Our target was the Ig-like domain of zebrafish leucine-rich repeat and fibronectin type III domain-containing protein 1-like protein: PPVITRKSPKTFAMEGQPTSLKCKANGDPDPDVHWISPEGRLIANTSRTLSFSNGSLEINITSLKDTGIFTCIASNAAGESTGTVELVVS

We started from this antibody Fv: VH: QVQLVQSGAEVKKPGSSVKVSCKSSGGGIQDYAYSWVRQAPGQGLDWMGGILHGLGLRAYAQKFQGRVTISADIFSNTAYMELNSLTSEDTAVYFCARLLFTRGGYAMAVWGQGTTVTVSS VL: QSALTQPPAVSGTPGQRVTISCSGSDSNIGSNGVNWYQQFPGTAPKLLIYSNNQRPSVVPDRFSGSKSGTSASLAISGLQSEDEAEYYCAALDSNSKSSVFGGGTQLTVL

Modelled complex:
């Protein structure tokens, strides 16, 4: 099963600027990483947000509504693991 | 505000199955995690299992493993819980709930109204 | 047999502060966040407190939560008659990988 080995510390961002959150996981097979927004929604790739299987979440234009706890989920055929990353937007 | 609307009350005979539905008014059933919880008359809450359909993730409480199937349908924005081999001990109100992921786990933030299932001969 | 232990009943008078205890183990309350739910007769539970002490914006600030070791507590200050309900604590149990609930506490407002 996947193990989350590194993730972003509490991150501070400015509204309107880009922000990157990271969540690295190890496992065999190599896990995919997905992100859950503070309101609990699985994050899909859009022009504003890009979620990469390697654990990067890129927010191109950060919003005040992005403030909160993001959850990363690392999964493969053997199982899953989760971690949290706090983002504070001002 | 999202609402979870469940199917109506059911009366079942022992040995049969029941399938309860839970429709999300906000769409995107595949994007959120859901749990099923039941409550026997006069008793407490009993977690049955859950689903995060967009990632193909499912979990079942050991007590219900093998008898319960939790699924979702994207086109109807509906989650389902099917419980097989019913006995009178399965008489309960069945709730669905949408999860909020939190530091140290999750919380059941939005609940359906509940579906009463009565199992009697 | 509930994984988390709550007193079956508590009571108080309007304006009082009451507490409801919840006792668990290292694998649930000791390792994971505690949630509290309020349930009125004939209705679904409602999330009251999550992550030990976080309150949804719709929940009045007279409700608060705390955790110490493997025990948790829900406090209700300024008790009102509409607080009469059943209260459940819950937490993820890391051993069973399941959400576990307390047996519930009936609060009576006298």
């Amino acid at each position: 099963p996947p193990v989350i080995t590194r993730k972003s510390p509490k991150t501070f961002a400015m509204e309107g600027q880009p922000t990157s959150l990271k969540c690295k996981a190890n496992g065999d097979p190599d896990p995919d990483v997905h992100w859950i927004s503070p309101e609990g929604r699985l994050i899909a790739n859009t022009s504003r947000t890009l979620s990469f299987s390697n654990g990067s979440l890129e927010i191109n234009i950060t919003s005040l509504k992005d403030t909160g706890i993001f959850t990363c989920i690392a999964s493969n055929a053997a199982g899953e693991s989760t971690g949290t990353v706090e983002l504070v937007v001002s | 505000q999202v609402q979870l609307v469940q199917s109506g009350a059911e009366v079942k005979k022992p040995g049969s199955s029941v399938k309860v539905s839970c429709k999300s008014s906000g769409g995107g059933i595949q994007d959120y995690a859901y749990s099923w919880v039941r409550q026997a008359p006069g008793q407490g809450l009993d977690w049955m299992g859950g689903i995060l359909h967009g990632l193909g993730l499912r979990a079942y409480a050991q007590k219900f493993q093998g008898r319960v199937t939790i699924s979702a349908d994207i086109f109807s924005n509906t989650a389902y819980m099917e419980l097989n081999s019913l006995t009178s001990e399965d008489t309960a109100v069945y709730f669905c709930a949408r999860l909020l992921f939190t530091r140290g786990g999750y919380a059941m933030a939005v609940w359906g109204q509940g579906t009463t299932v009565t199992v009697s001969s | 047999q509930s994984a988390l232990t709550q007193p079956p009943a508590v009571s108080g008078t309007p304006g009082q502060r009451v507490t409801i205890s919840c006792s668990g183990s290292d694998s649930n309350i000791g390792s994971n966040g505690v949630n509290w739910y309020q349930q009125f007769p004939g209705t679904a539970p409602k999330l009251l407190i999550y992550s030990n002490n976080q309150r949804p914006s719709v929940v009045p600030d007279r409700f608060s939560g705390s955790k110490s070791g493997t025990s948790a507590s829900l406090a209700i200050s300024g008790l009102q008659s509409e607080d009469e309900a059943e209260y459940y604590c819950a937490a993820l149990d890391s051993n069973s990988k399941s959400s576990v609930f307390g047996g519930g506490t009936q609060l009576t407002v006298l």

I'll call its heavy and light chains HC and LC, and number residues sequentially along each chain, not by an antibody scheme. Every structure and change in binding I describe was computed, and none was measured.

The site ran across the target's strands, around His34, Ile36, Thr71 and Ile73, and onto a loop from Pro38 to Leu42. The main contacts came from HC, not LC. In CDR-H1, Asp31 and Tyr32 met that loop. In CDR-H2, Leu55 lay between loop and strands, and Leu57 rested on target Glu80. In CDR-H3, Phe101 covered part of the strands, while Arg103 formed a salt bridge with target Glu86.

## Mutant 1

We began with HC L57E + F101Y, replacing the leucine on target Glu80 and the phenylalanine on target Ile36 and Thr71. Predicted binding was far weaker than for the starting design, and the antibody could not be placed reliably. Two glutamates side by side may have repelled each other, but this mutant alone could not separate the mutations.

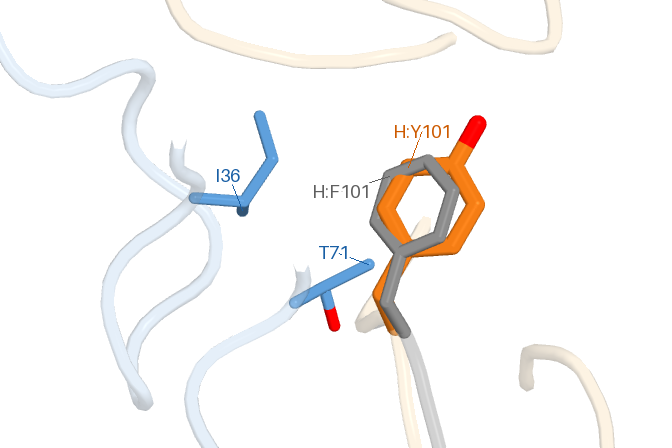
HC F101Y overlaid on the earlier pose by target Ile36 and Thr71, with the old side chain gray, the new one orange and the target's residues blue. Each close-up shows one of several predicted models, with close polar atoms joined by dashes; only those that persist from model to model count as bonds in the text.

## Mutant 2

Back on the starting design, HC Y32D changed the CDR-H1 tyrosine that lay against target Gly40 and Arg41. It underperformed badly in silico, with no dependable binding geometry. You might expect an aspartate to suit a nearby arginine, but charge apparently could not replace the broad face of a ring.

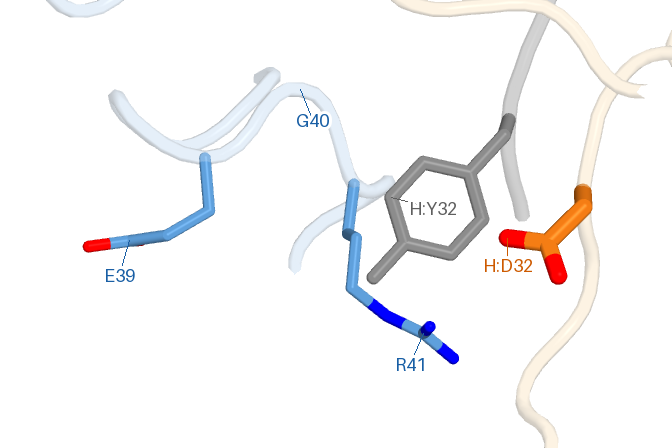
HC Y32D beside target Glu39, Gly40 and Arg41.

## Mutant 3

HC F101L put leucine where the CDR-H3 phenylalanine had covered target Ile36 and Thr71. This mutant was predicted to bind far worse, and its position on the target became uncertain. Leucine is hydrophobic too, so the ring's reach or flat shape probably mattered.

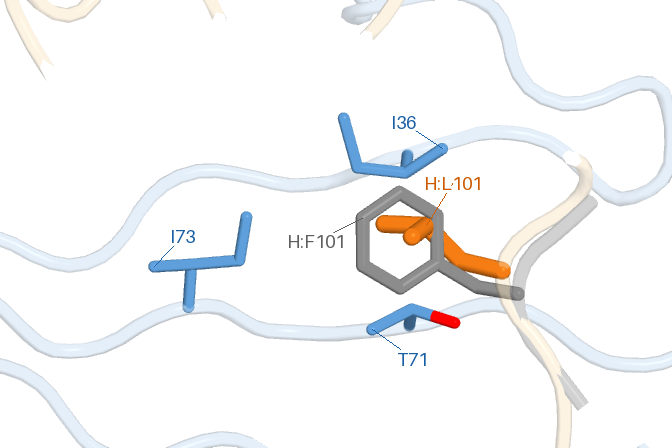
HC F101L with target Ile36, Thr71 and Ile73.

## Mutant 4

Next came HC D31Q + G54S + L57Y. Asp31 had rested against target Arg41, forming a salt bridge with it and a backbone hydrogen bond with target Leu42. In CDR-H2, Gly54 had grazed that same leucine, and Leu57 had leaned on target Glu80.

Predicted binding was much weaker, and no convincing complex emerged. Losing the salt bridge was one plausible cause, and crowding by the larger CDR-H2 side chains was another.

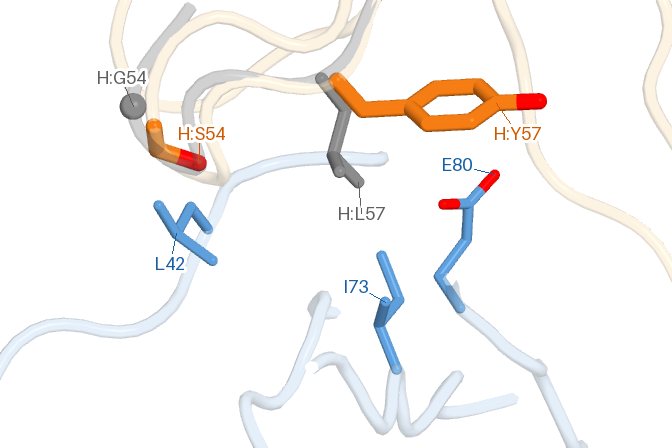
HC G54S + L57Y overlaid on the earlier pose, near target Leu42, Ile73 and Glu80.

## Mutant 5

HC Y32T swapped the ring over target Gly40 and Arg41 for a small, uncharged side chain. In silico, it fell far short of the starting design and had no reliable placement. Since threonine and aspartate fared alike, the missing ring seemed a better explanation than an unwelcome charge.

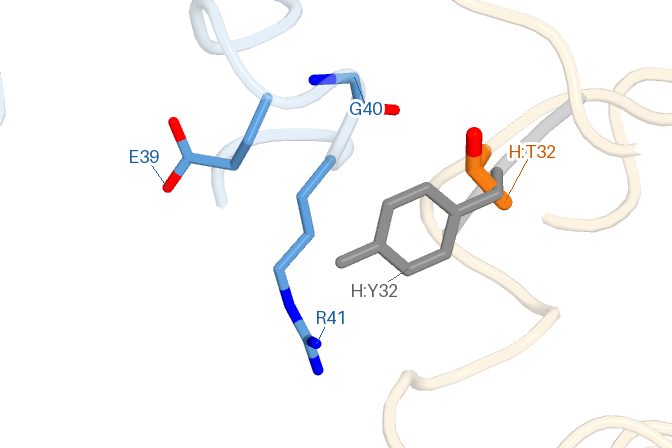
HC Y32T superimposed on the earlier pose, with target Glu39, Gly40 and Arg41.

## Mutant 6

HC L55T + R98K + T102V altered two loops. Leu55 had nestled among target His34, Leu42 and Ile73, while HC Arg98 and Thr102 had only brushed target Glu39 and Thr84, respectively.

The combination was predicted to bind much worse, leaving no trustworthy contacts to inspect. A smaller, polar threonine may have been a poor match for the largely hydrophobic patch under HC position 55, though the other mutations could have contributed.

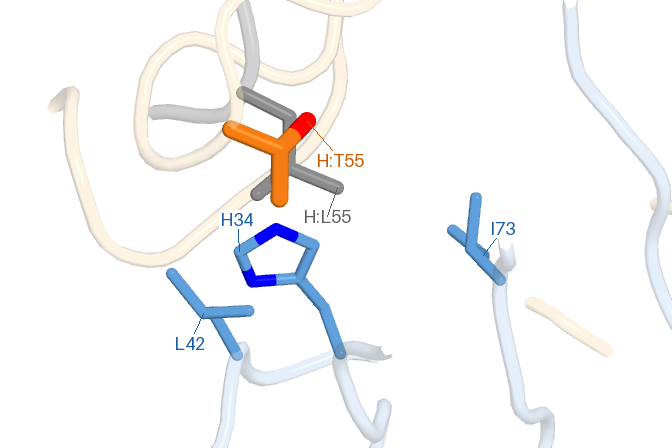
HC L55T among target His34, Leu42 and Ile73.

## Mutant 7

HC F101Y, this time alone, added a hydroxyl to the ring on target Ile36 and Thr71. It outperformed the starting design in silico and became the best design so far.

Tyrosine kept those contacts and also reached target Ile73, so it probably covered the strands more fully. Think back to mutant 1: the trouble there now pointed to L57E, the acid placed beside target Glu80.

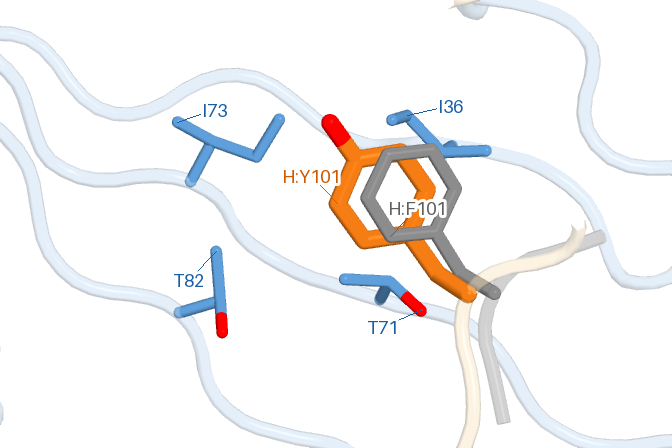
HC F101Y with target Ile36, Thr71, Ile73 and Thr82.

## Mutant 8

With Tyr101 carried forward, we came to HC D31Q + L100F. Asp31 had held target Arg41 and the backbone of Leu42, whereas Leu100, in CDR-H3, had just skimmed target Pro38.

Predicted binding was far weaker, with no well-defined complex. Both mutants containing D31Q had now fared poorly, which hinted that the salt bridge mattered. Still, a bulky phenylalanine by the target loop might also have interfered.

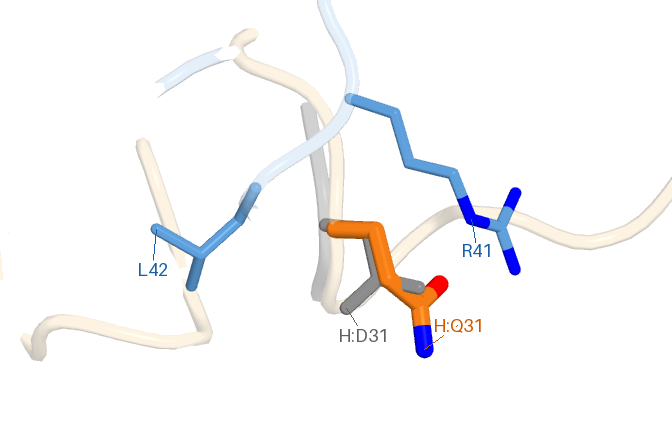
HC D31Q next to target Arg41 and Leu42.

## Mutant 9

HC L55I + T102V reshaped the leucine on target His34, Leu42 and Ile73, and replaced the threonine that lightly touched target Thr84. The pair was predicted to bind better, and both mutations were kept.

The new side chains touched the same partners as the old, so their contacts did not explain the gain. Nearby, HC Leu57 recovered its contact with target Glu80, which had faded in mutant 7. A subtle improvement in fit was possible, but neither mutation could take sole credit.

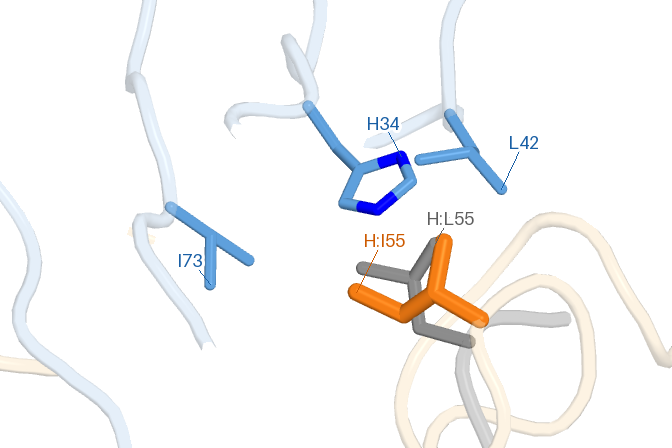
HC L55I among target His34, Leu42 and Ile73.

## Mutant 10

On that background came HC Y32F + R103P + Y106K. Tyr32 lay on target Gly40 and Arg41. In CDR-H3, Arg103 by now only grazed target Ile69 and Thr84, and Tyr106 had no consistent partner.

Predicted binding was stronger, making this the best design so far. HC Phe32 preserved the loop contacts, Pro103 settled against target Ile69 and Thr84, and Lys106 formed a salt bridge with target Glu80. Proline may have supplied compact nonpolar surface while stiffening CDR-H3, and lysine complemented the target's negative charge. Their separate contributions were unknown, and all three mutations went forward.

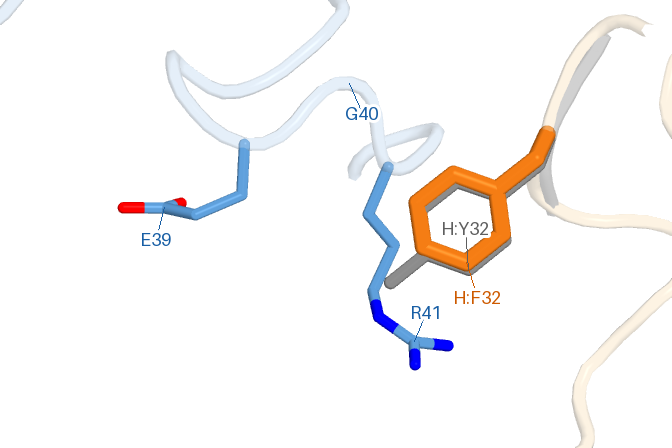
HC Y32F beside target Glu39, Gly40 and Arg41.

## Mutant 11

HC D31S + F32L changed neighbors in CDR-H1: the aspartate that engaged target Arg41 and Leu42, and the ring on target Gly40 and Arg41. This mutant underperformed by a wide margin in silico, and how it would sit was unclear. Removing the charge and the ring together probably undermined the hold on the target loop.

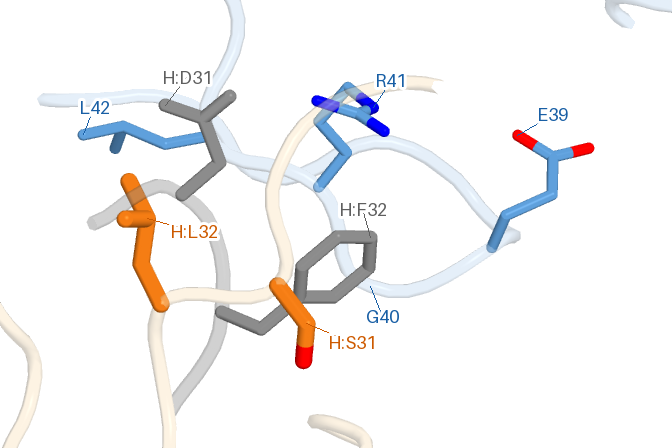
HC D31S + F32L overlaid on the earlier pose, with target Glu39, Gly40, Arg41 and Leu42.

## Mutant 12

HC F32Y + Y101F restored two original residues. Phe32 had covered target Gly40 and Arg41, while Tyr101 at this stage spanned target Ile36, Thr71, Ile73 and Thr82.

The mutant was predicted to bind worse. Tyr32 kept the loop contacts, but Phe101 no longer reached target Thr82, and the salt bridge from HC Lys106 to target Glu80 disappeared. Together with mutant 7, this suggested that tyrosine at 101 helped seat CDR-H3, although F32Y may have shared the blame.

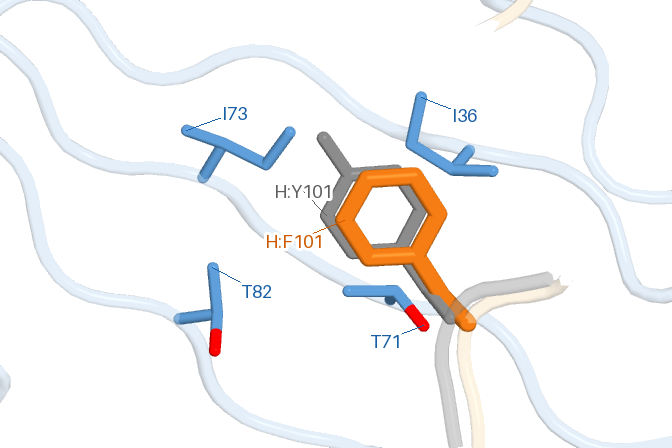
HC Y101F with target Ile36, Thr71, Ile73 and Thr82.

## Mutant 13

HC G28R introduced a long, positive side chain at a CDR-H1 glycine that had no regular contact with the target. Predicted binding was essentially unchanged, and the mutation was not kept. Arginine found no lasting partner either, presumably because it sat outside the working interface.

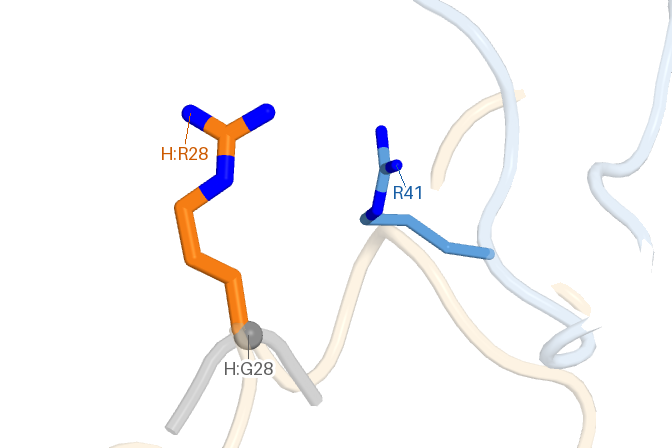
HC G28R shown with target Arg41.

## Mutant 14

HC F32W enlarged the ring lying on target Gly40 and Arg41. In silico, it performed about as well as the best design so far, so phenylalanine stayed. Tryptophan retained those contacts and extended to target Glu39. The position seemed to have room for a larger aromatic, but touching more of the target brought no clear benefit.

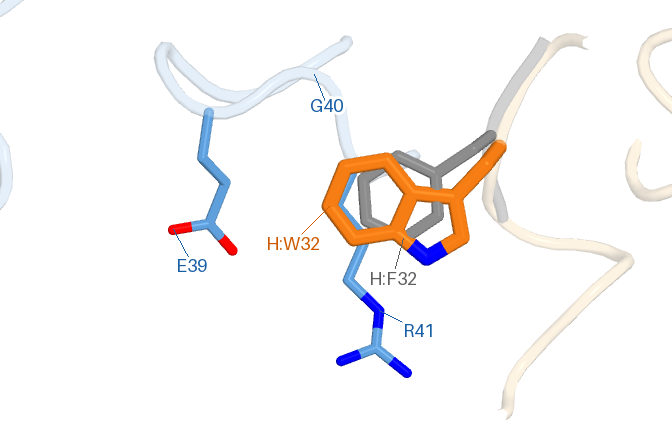
HC F32W beside target Glu39, Gly40 and Arg41.

## Mutant 15

HC F32Y + I55L + V102T returned three positions to their starting residues. Phe32 had rested on target Gly40 and Arg41, Ile55 on target His34, Leu42 and Ile73, and Val102 only faintly on target Thr84.

Predicted binding was weaker. The mutated positions kept their partners, yet HC Tyr101 lost target Thr82, and HC Lys106 lost its salt bridge to target Glu80. Conservative mutations may thus have shifted the fit enough to disturb contacts elsewhere.

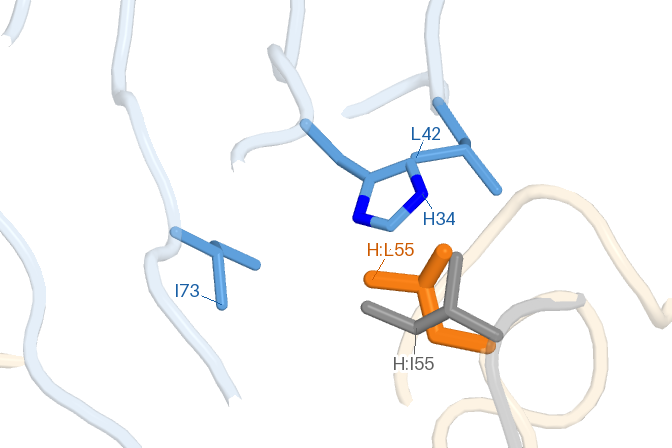
HC I55L among target His34, Leu42 and Ile73.

## Mutant 16

In HC F32Y + L57I + L100I, the ring on target Gly40 and Arg41 changed along with two leucines. Leu57 had been lying against target Ser75 and Glu80, and Leu100 had skimmed target Pro38, Glu39 and Gly40.

This combination underperformed in silico. Tyr32 held the same contacts, but Ile57 lost target Ser75, and Ile100 brushed only target Glu39. Branching closer to the backbone may have fitted less well at these positions. Notice, though, that F32Y was also in mutants 12 and 15, so a cost from its hydroxyl remained possible.

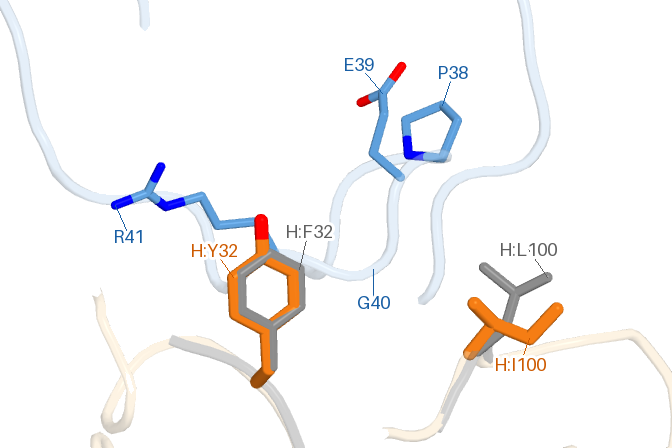
HC F32Y + L100I with target Pro38, Glu39, Gly40 and Arg41.

## Mutant 17

HC F32S put a small, polar serine in place of the ring on target Gly40 and Arg41. It was predicted to bind far worse. Serine scarcely reached either residue, and closer contact between HC Asp31 and target Leu42 did not compensate. As with aspartate and threonine, the likely problem was the loss of a flat surface against the loop.

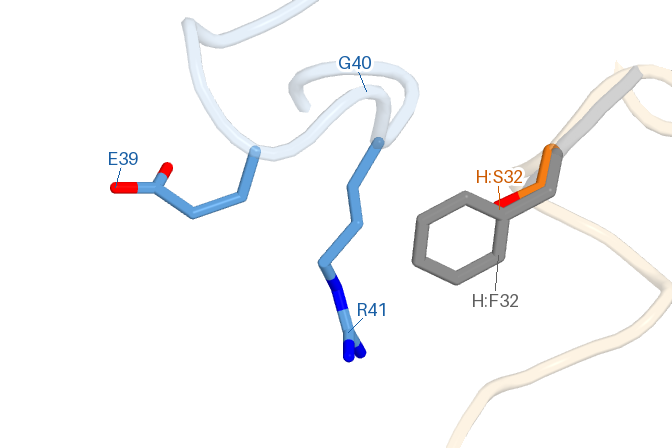
HC F32S beside target Glu39, Gly40 and Arg41.

## Mutant 18

HC D31E + L57D + Y101N involved every HC CDR. Asp31 had engaged target Arg41 and Leu42, Leu57 had met target Ser75 and Glu80, and Tyr101 had stretched across target Ile36, Thr71, Ile73 and Thr82.

Predicted binding was much weaker, and no credible arrangement was found. An acid near target Glu80 and a missing ring at HC 101 both echoed earlier losses, while the effect of lengthening Asp31 could not be separated out.

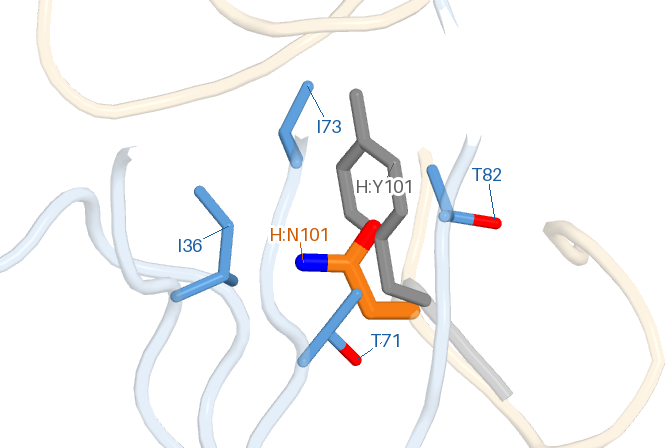
HC Y101N overlaid on the earlier pose, with target Ile36, Thr71, Ile73 and Thr82.

## What the predictions favored

The best design overall was mutant 10: VH: QVQLVQSGAEVKKPGSSVKVSCKSSGGGIQDFAYSWVRQAPGQGLDWMGGILHGIGLRAYAQKFQGRVTISADIFSNTAYMELNSLTSEDTAVYFCARLLYVPGGKAMAVWGQGTTVTVSS VL: QSALTQPPAVSGTPGQRVTISCSGSDSNIGSNGVNWYQQFPGTAPKLLIYSNNQRPSVVPDRFSGSKSGTSASLAISGLQSEDEAEYYCAALDSNSKSSVFGGGTQLTVL

It carried HC Y32F + L55I + F101Y + T102V + R103P + Y106K, with LC unchanged, and was predicted to bind far better than the starting design, with a confidently modelled interface.

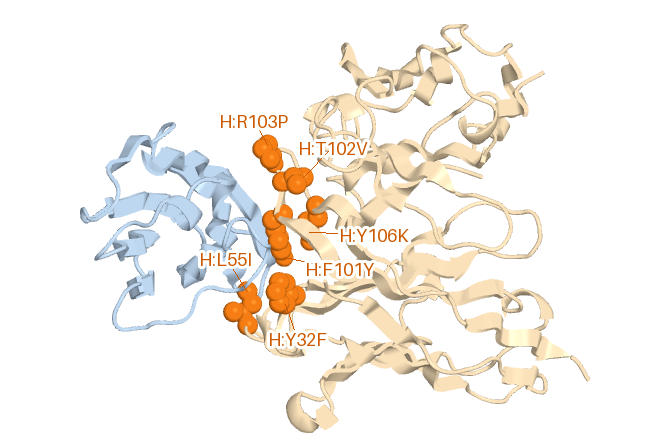
The whole final complex, with the target pale blue, the binder pale orange and the side chains that differ from the start as orange spheres.

So what did this target want? Against its Gly40 to Leu42 stretch, the predictions favored aspartate at HC 31, paired with target Arg41, and an aromatic ring at HC 32, where phenylalanine and tryptophan did about equally well. Across the strands, they favored tyrosine at HC 101 over phenylalanine, with leucine far behind. The two aromatic positions had the firmest evidence, because single mutations tested them.

The other preferences, including that aspartate, rested on combined mutations. The best design placed hydrophobic isoleucine at HC 55 against target His34, Leu42 and Ile73, and leucine at HC 57 against target Ser75 and Glu80. It put compact proline at HC 103 against target Ile69 and Thr84, and positive lysine at HC 106 opposite target Glu80.

The predictions argued against losing either ring or placing an acid at HC 57 and, more tentatively, against neutralizing HC 31 or making HC 55 polar. They favored a binder with rings on both the loop and the strands, nonpolar side chains alongside, and opposite charges facing the target's Arg41 and Glu80.